User: The target is a DUF6291 domain-containing protein from Bacillota.

Target sequence: MNRKKSFILYHDYRQHLELLSDEEKGKLLMALFEYSEDGVIPDFDGMLKMAFSFIKAQIDRDAAKYAAVCEKNRENIQRRWKKEDAEA

Starting minibinder: NEEEKVEKLVDLAEKDNLEENLEMIENEKDEKKKKRQIFLLLLFIKAELKRNPYDKETKKFYINVLKELRKGGIDDPFYKKLIDELIEEIKEVN

Predicted starting complex, target first:
Amino acid sequence: MNRKKSFILYHDYRQHLELLSDEEKGKLLMALFEYSEDGVIPDFDGMLKMAFSFIKAQIDRDAAKYAAVCEKNRENIQRRWKKEDAEA
Amino acid sequence: NEEEKVEKLVDLAEKDNLEENLEMIENEKDEKKKKRQIFLLLLFIKAELKRNPYDKETKKFYINVLKELRKGGIDDPFYKKLIDELIEEIKEVN
């Protein structure tokens, strides 16, 4: 389920986000959810656009690593089942 | 090698992201906003390189981006010093 997926906000982001206003922090947080869930790219500029772009890049990196691990695991399970059937 | 292919695509996207942010900084005409963008960029790069184990080729790409920023991005000795310090930090992880 897409809603069961999560994304990571790293502690090092705290210092970066303190450069944003409280309103910008709120806009950023919700945009990250909308991006992670639905792929929505906000129309941001300036500091807000930069913060979104770097955090998005990390979300994409984490999601790609997870997806690659899941595909490798699926392939290994299928090979194991095929091998076990042949030996049985 | 699907994992390797995925990692290479992510690396390309990250390089494109970095270049887009560099272009945004270059096009910023308000010196105060430009300096804040440069500072934020340096903070994100520093954190990214500590968090993620990039290979030597990718680290070299980041150094080249920082050199471009230093050359054309700002004429302020304080910010040039910050850039130089980050470049040296990246080299030390060798």
């Amino acid at each position: 389920m897409n809603r069961k997926k999560s994304f990571i906000l790293y502690h090092d982001y705290r210092q970066h986000l303190e450069l944003l206003s409280d309103e910008e922090k709120g806009k950023l947080l919700m945009a990250l959810f909308e991006y992670s869930e639905d792929g929505v790219i906000p129309d941001f500029d300036g500091m807000l656009k930069m913060a979104f772009s770097f955090i998005k890049a990390q979300i994409d990196r984490d999601a790609a690593k997870y997806a690659a691990v899941c595909e490798k695991n699926r392939e290994n399970i299928q090979r194991r089942w095929k091998k076990e059937d042949a030996e049985a | 090698n699907e994992e390797e292919k995925v990692e290479k695509l992510v690396d390309l996207a990250e390089k494109d992201n970095l270049e887009e942010n560099l272009e945004m900084i270059e096009n910023e005409k308000d010196e105060k906003k430009k300096k804040r963008q440069i500072f934020l960029l340096l903070l994100f790069i520093k954190a990214e390189l500590k968090r993620n184990p990039y290979d030597k080729e990718t680290k070299k790409f980041y150094i080249n981006v920082l050199k471009e920023l230093r050359k054309g991005g700002i004429d302020d000795p304080f910010y040039k010093k910050l850039i130089d310090e980050l470049i040296e930090e990246i080299k030390e992880v060798n």

All structures here are computer models, and every binding outcome is a prediction drawn from them.

What does the binder mutation L40F do?

Advisor: The modelled interface deteriorates sharply. L40, on the binder's second helix, lies against target H16, L19, M47 and M50. With phenylalanine there is no reliable pose, so its contacts are unknown. A rigid ring may fit this largely hydrophobic patch less well than leucine.

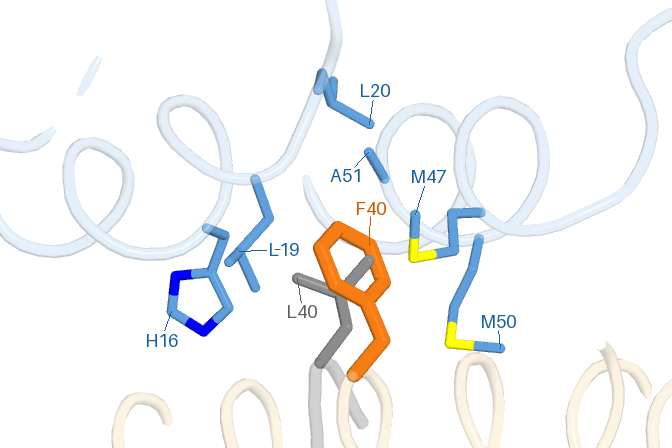
L40F near target H16, L19, M47 and M50, with the old side chain gray, the new one orange and target residues blue. Throughout, dashed lines are the polar contacts of just the one model drawn; the text counts only contacts that most of the models share.

User: What about E14T+E48A+N52V+T58V?

Advisor: This candidate suffers a large deterioration and has no dependable pose. In the parent, E14 forms a salt bridge with target R61 and loop residue N52 hydrogen-bonds to target Q58, while E48 and T58 make little or no contact. The replacements cannot form that salt bridge, but no single mutation can be blamed.

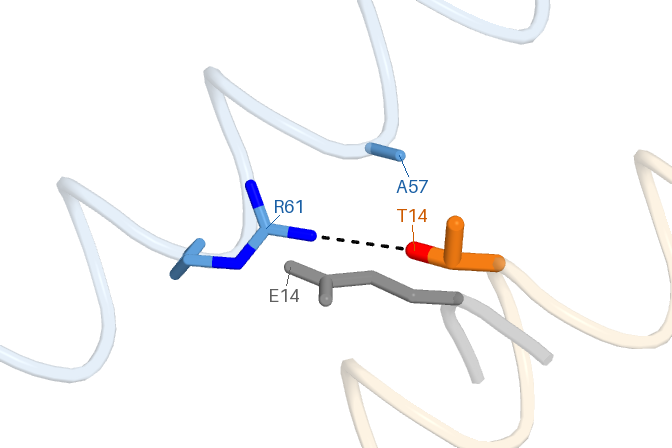
E14T beside target A57 and R61.

User: And N17T, on the first helix?

Advisor: The modelled interface deteriorates. Threonine still touches target S53 but loses asparagine's hydrogen bond to it, perhaps because it is shorter. Binder L43 and R51 also lose packing against target Q15 and Q58, respectively.

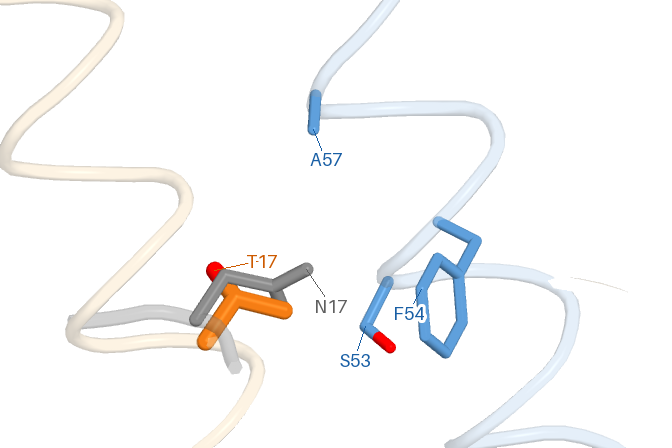
N17T with target S53, F54 and A57.

User: How does V6I+L9R+E48A+N52V fare?

Advisor: It brings a steep deterioration, leaving the pose uncertain. The parent's V6 rests on target A64, while L9 has no lasting target contact. Both this and the earlier combination contain E48A+N52V, but their other mutations could equally be responsible.

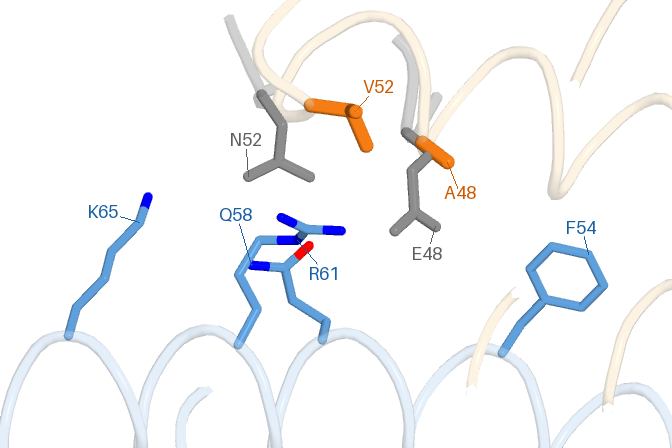
N52V and E48A near target F54, Q58, R61 and K65.

User: What happens with F44Y?

Advisor: The predicted interface deteriorates. Binder F44 nestles among target Y13, H16, A51, F54 and I55. Tyrosine keeps H16 and F54 and makes a backbone hydrogen bond with H16, but loses the others. Despite some new contacts elsewhere, binder N52 also loses its bond to target Q58. The hydroxyl probably suits this hydrophobic pocket poorly.

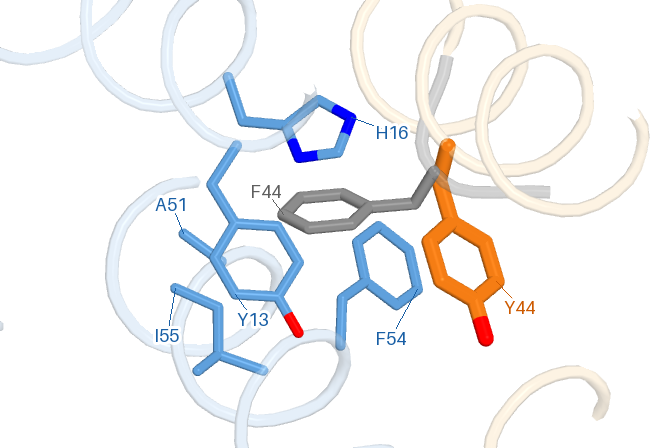
F44Y among target Y13, H16, A51, F54 and I55.

User: What comes of E3A+L43V+A47E+N52F?

Advisor: A severe deterioration, with no trustworthy pose. In the parent, E3 touches target A68, L43 lies against target Q15 and H16, A47 meets target D12, and N52 bonds to target Q58. Glutamate beside D12 could cause repulsion, though these mutations cannot be separated.

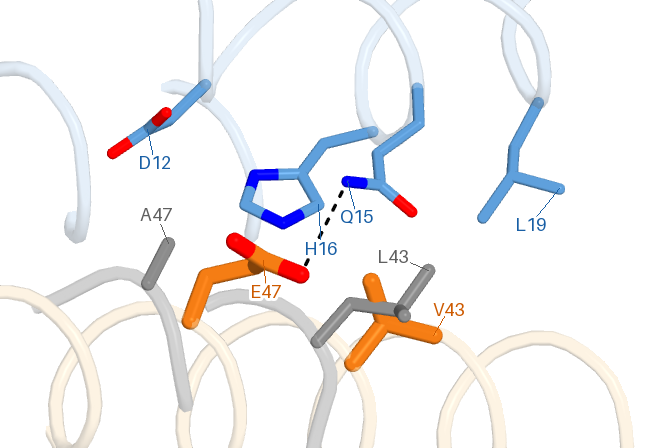
L43V and A47E near target D12, Q15, H16 and L19.

User: And L41M?

Advisor: The modelled interface improves, making this candidate the parent. Methionine keeps leucine's contacts with target M50 and F54, and binder I45 now reaches F54 too, although binder L43 leaves target Q15. The flexible, unbranched chain may let this hydrophobic cluster settle more closely.

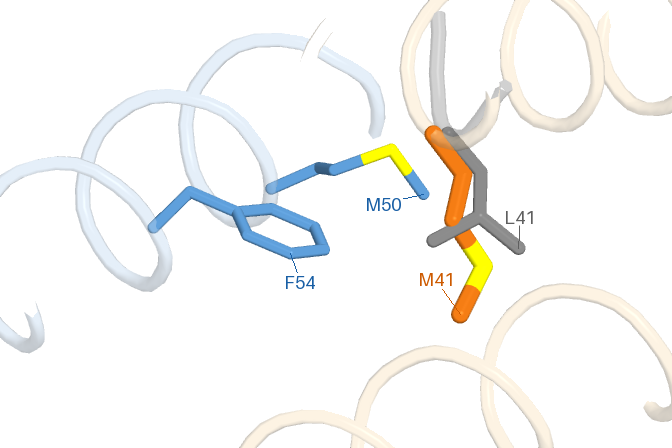
L41M against target M50 and F54.

User: What does N21R do?

Advisor: It makes the modelled interface deteriorate. Binder N21 touches target M50 and F54 and hydrogen-bonds to S53. Arginine keeps all that and adds packing and a bond to the S53 backbone, but binder N17 loses its hold on S53. The longer side chain seems to displace a useful neighbor.

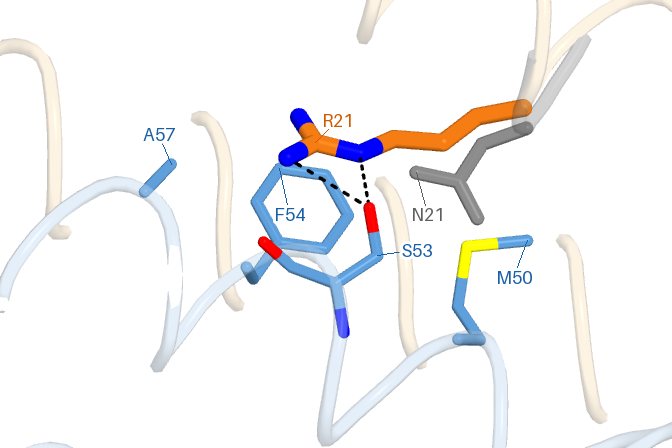
N21R with target M50, S53, F54 and A57.

User: How about F44D?

Advisor: The deterioration is large. Aspartate hydrogen-bonds to target H16 and touches F54, but abandons Y13, A51 and I55. Binder N17 and N21 lose their bonds to target S53, while binder E7 gains a salt bridge with target R61. Like tyrosine, aspartate brings a polar group to a pocket that appears to prefer none.

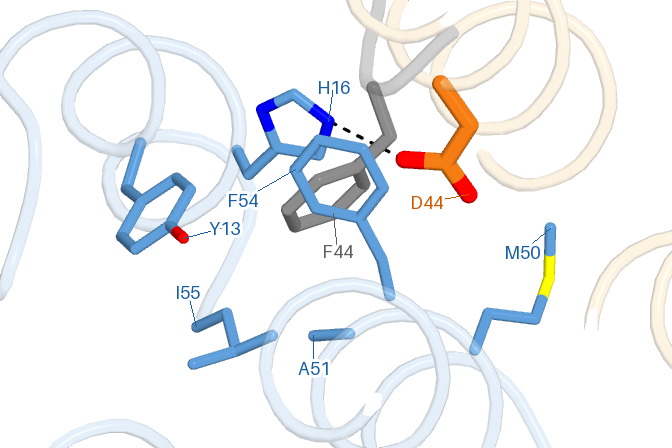
F44D among target Y13, H16, A51, F54 and I55.

User: And E14Q?

Advisor: The modelled interface holds about level, and the parent stays. Neutral glutamine gives up the salt bridge with target R61 and touches target A57. Binder D11 pairs with R61 instead, which may compensate.

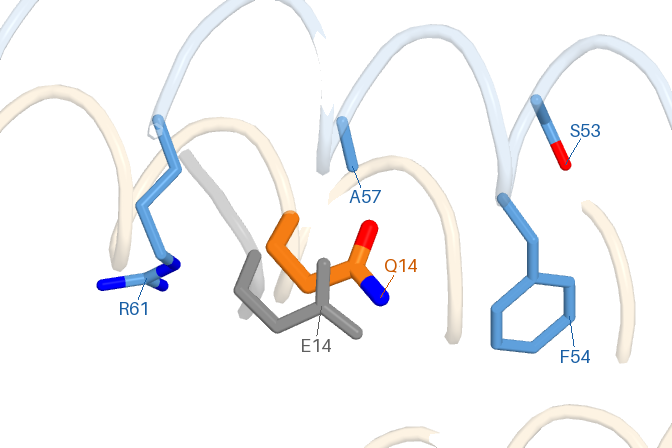
E14Q near target A57 and R61.

User: What about V6Y+R36L+I45L+A47Q?

Advisor: Together they cause a major deterioration. The four positions still touch target A64, M47, F54 and D12, respectively, but leucine cannot make R36's hydrogen bond to the backbone of target L19. That loss may matter, as may the added bulk at binder positions 6 and 47, but neither is isolated.

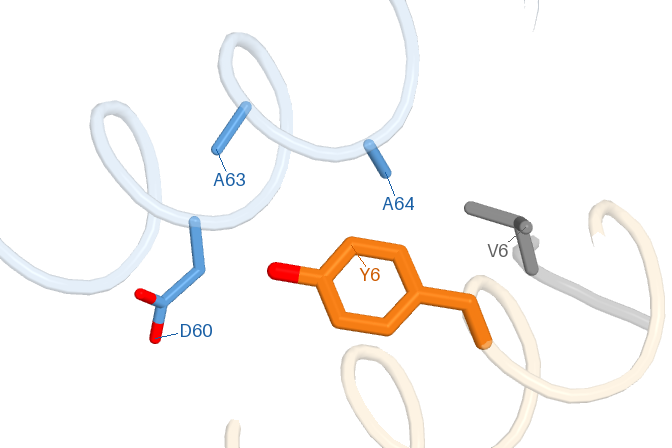
V6Y near target D60, A63 and A64, with the old binder laid onto the new pose.

User: What does F44Y do now that the parent carries L41M?

Advisor: Here the modelled interface deteriorates heavily. Tyrosine again keeps target H16 and F54 while losing Y13, A51 and I55. Binder I45 also leaves target F54, and binder L43 loses its backbone hydrogen bond with target H16. The pocket seems to favor phenylalanine in both backgrounds.

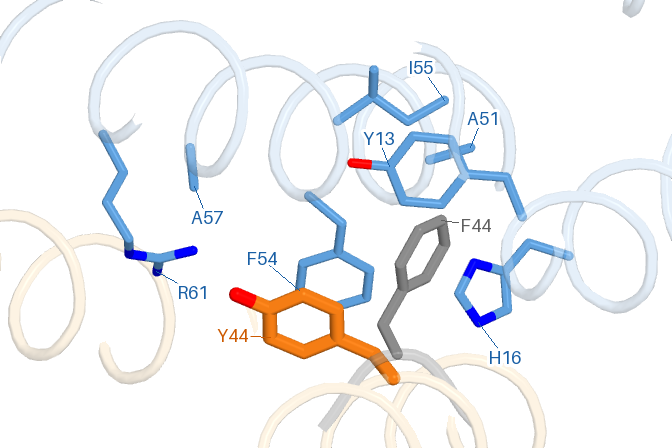
F44Y with target Y13, H16, A51, F54 and I55.

User: And L43N?

Advisor: A large deterioration follows. Asparagine retains both the packing and the backbone hydrogen bond with target H16, so the contacts do not explain it. Leucine's hydrophobic surface or greater tendency to form helices might matter.

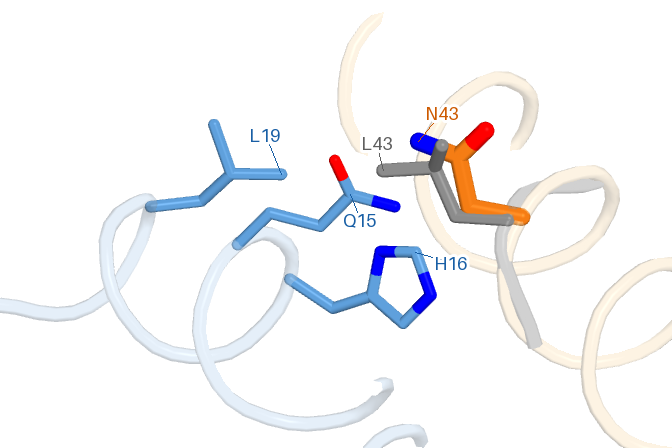
L43N beside target Q15, H16 and L19.

User: How does F39Q compare?

Advisor: The predicted interface is essentially unchanged, so the mutation is not kept. Glutamine rests against target L19 as phenylalanine does, suggesting that this contact needs no aromatic ring.

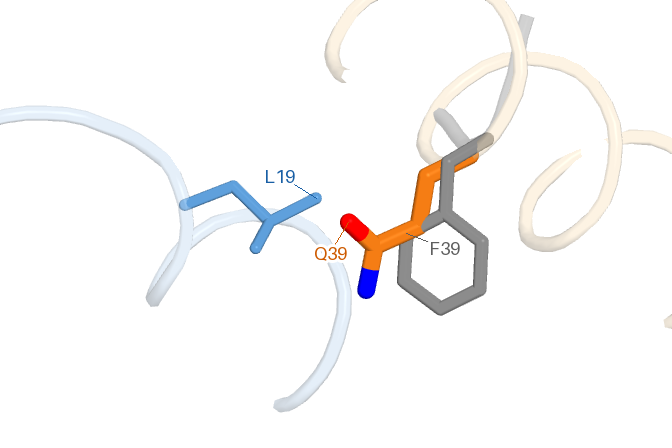
F39Q beside target L19.

User: What about A47S?

Advisor: With serine, the modelled interface improves, and this candidate becomes the parent. It preserves alanine's contact with target D12 and adds a hydrogen bond to target H16. A small hydroxyl probably suits this polar spot because it offers a bond with little extra bulk.

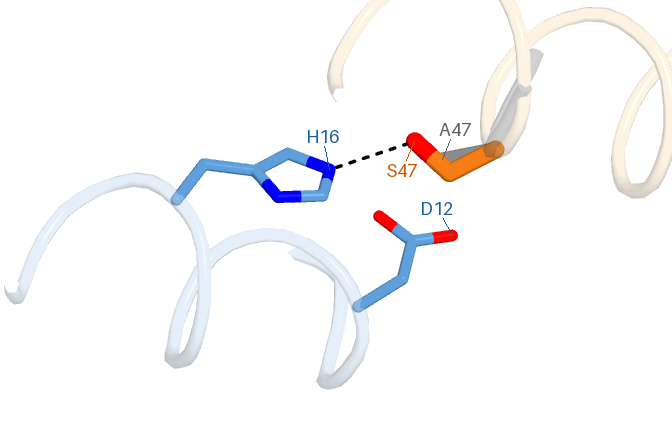
A47S with target D12 and H16.

User: And E2S+L40Y+I45L+P53E?

Advisor: The modelled interface deteriorates. Binder Y40 keeps leucine's partners, adds target A51 and bonds to the backbone of target H16. Binder L45 still meets target F54, E53 makes a backbone hydrogen bond with target R61, and S2 grazes target A68. However, binder R36 and F39 lose their contacts with target L19, and binder L43 its bond with target H16. Given L40F, the ring may be disturbing its neighbors, though the other mutations could contribute.

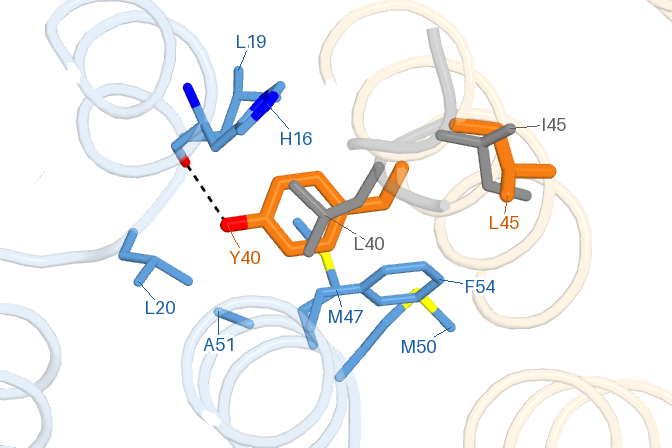
L40Y and I45L near target H16, L19, M47, M50 and F54.

User: What does N17L+L18I+N52V+L69V do?

Advisor: It improves the modelled interface, and all four mutations are kept. Binder L17 trades the hydrogen bond to target S53 for packing along S53 and K56, while I18 stays on target F54. Binder V52 touches target R61 in place of the bond to Q58, and V69 makes no lasting target contact. Binder E20 also gains a salt bridge with target K49. Broader packing may offset the lost bonds, but no mutation earns the credit alone. N52V, present in two much poorer candidates, is evidently tolerated here.

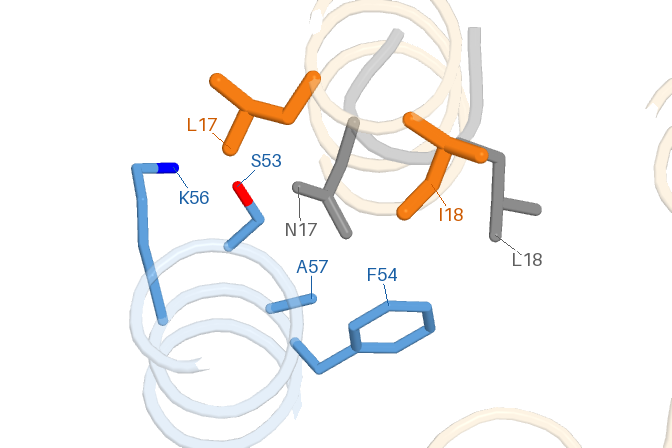
N17L and L18I with target S53, F54, K56 and A57.

User: Which design is best overall, and what does this target want?

Advisor: The best carries N17L+L18I+L41M+A47S+N52V+L69V. Its modelled interface is greatly improved over the start, and the prediction is confident.

Final sequence: NEEEKVEKLVDLAEKDLIEENLEMIENEKDEKKKKRQIFLMLLFIKSELKRVPYDKETKKFYINVLKEVRKGGIDDPFYKKLIDELIEEIKEVN

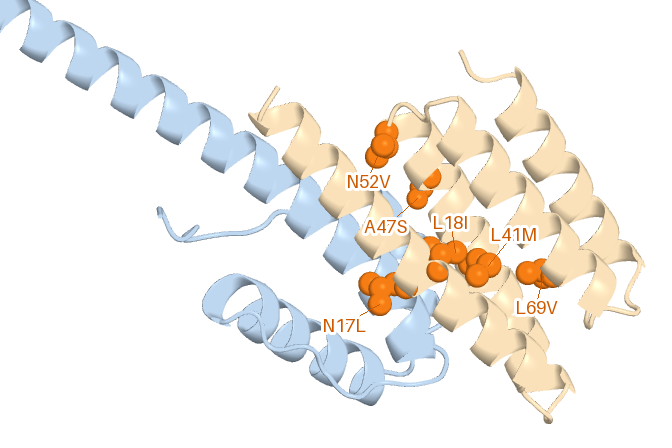
The final complex, with the target pale blue, the binder pale orange and side chains that differ from the start as orange spheres.

The predictions favor a hydrophobic center on the binder's second helix: F44 in the pocket formed by target Y13, H16, A51, F54 and I55, L40 against target L19, M47 and M50, M41 on target M50 and F54, and L43 on target H16. Beside it, they favor a small hydrogen-bonding serine at binder position 47.

Along the first helix, they favor asparagine over arginine at 21 and accept leucine at 17 in combination. The best design also keeps binder R36 bonded to the backbone of target L19, and binder R51 paired with target D12, though neither is tested alone. Binder positions 14 and 39 each tolerate glutamine.

The predictions argue against tyrosine or aspartate at binder position 44, asparagine at 43, threonine at 17 and probably aromatic rings at 40. An added hydrogen bond seems to help when the surrounding contacts survive.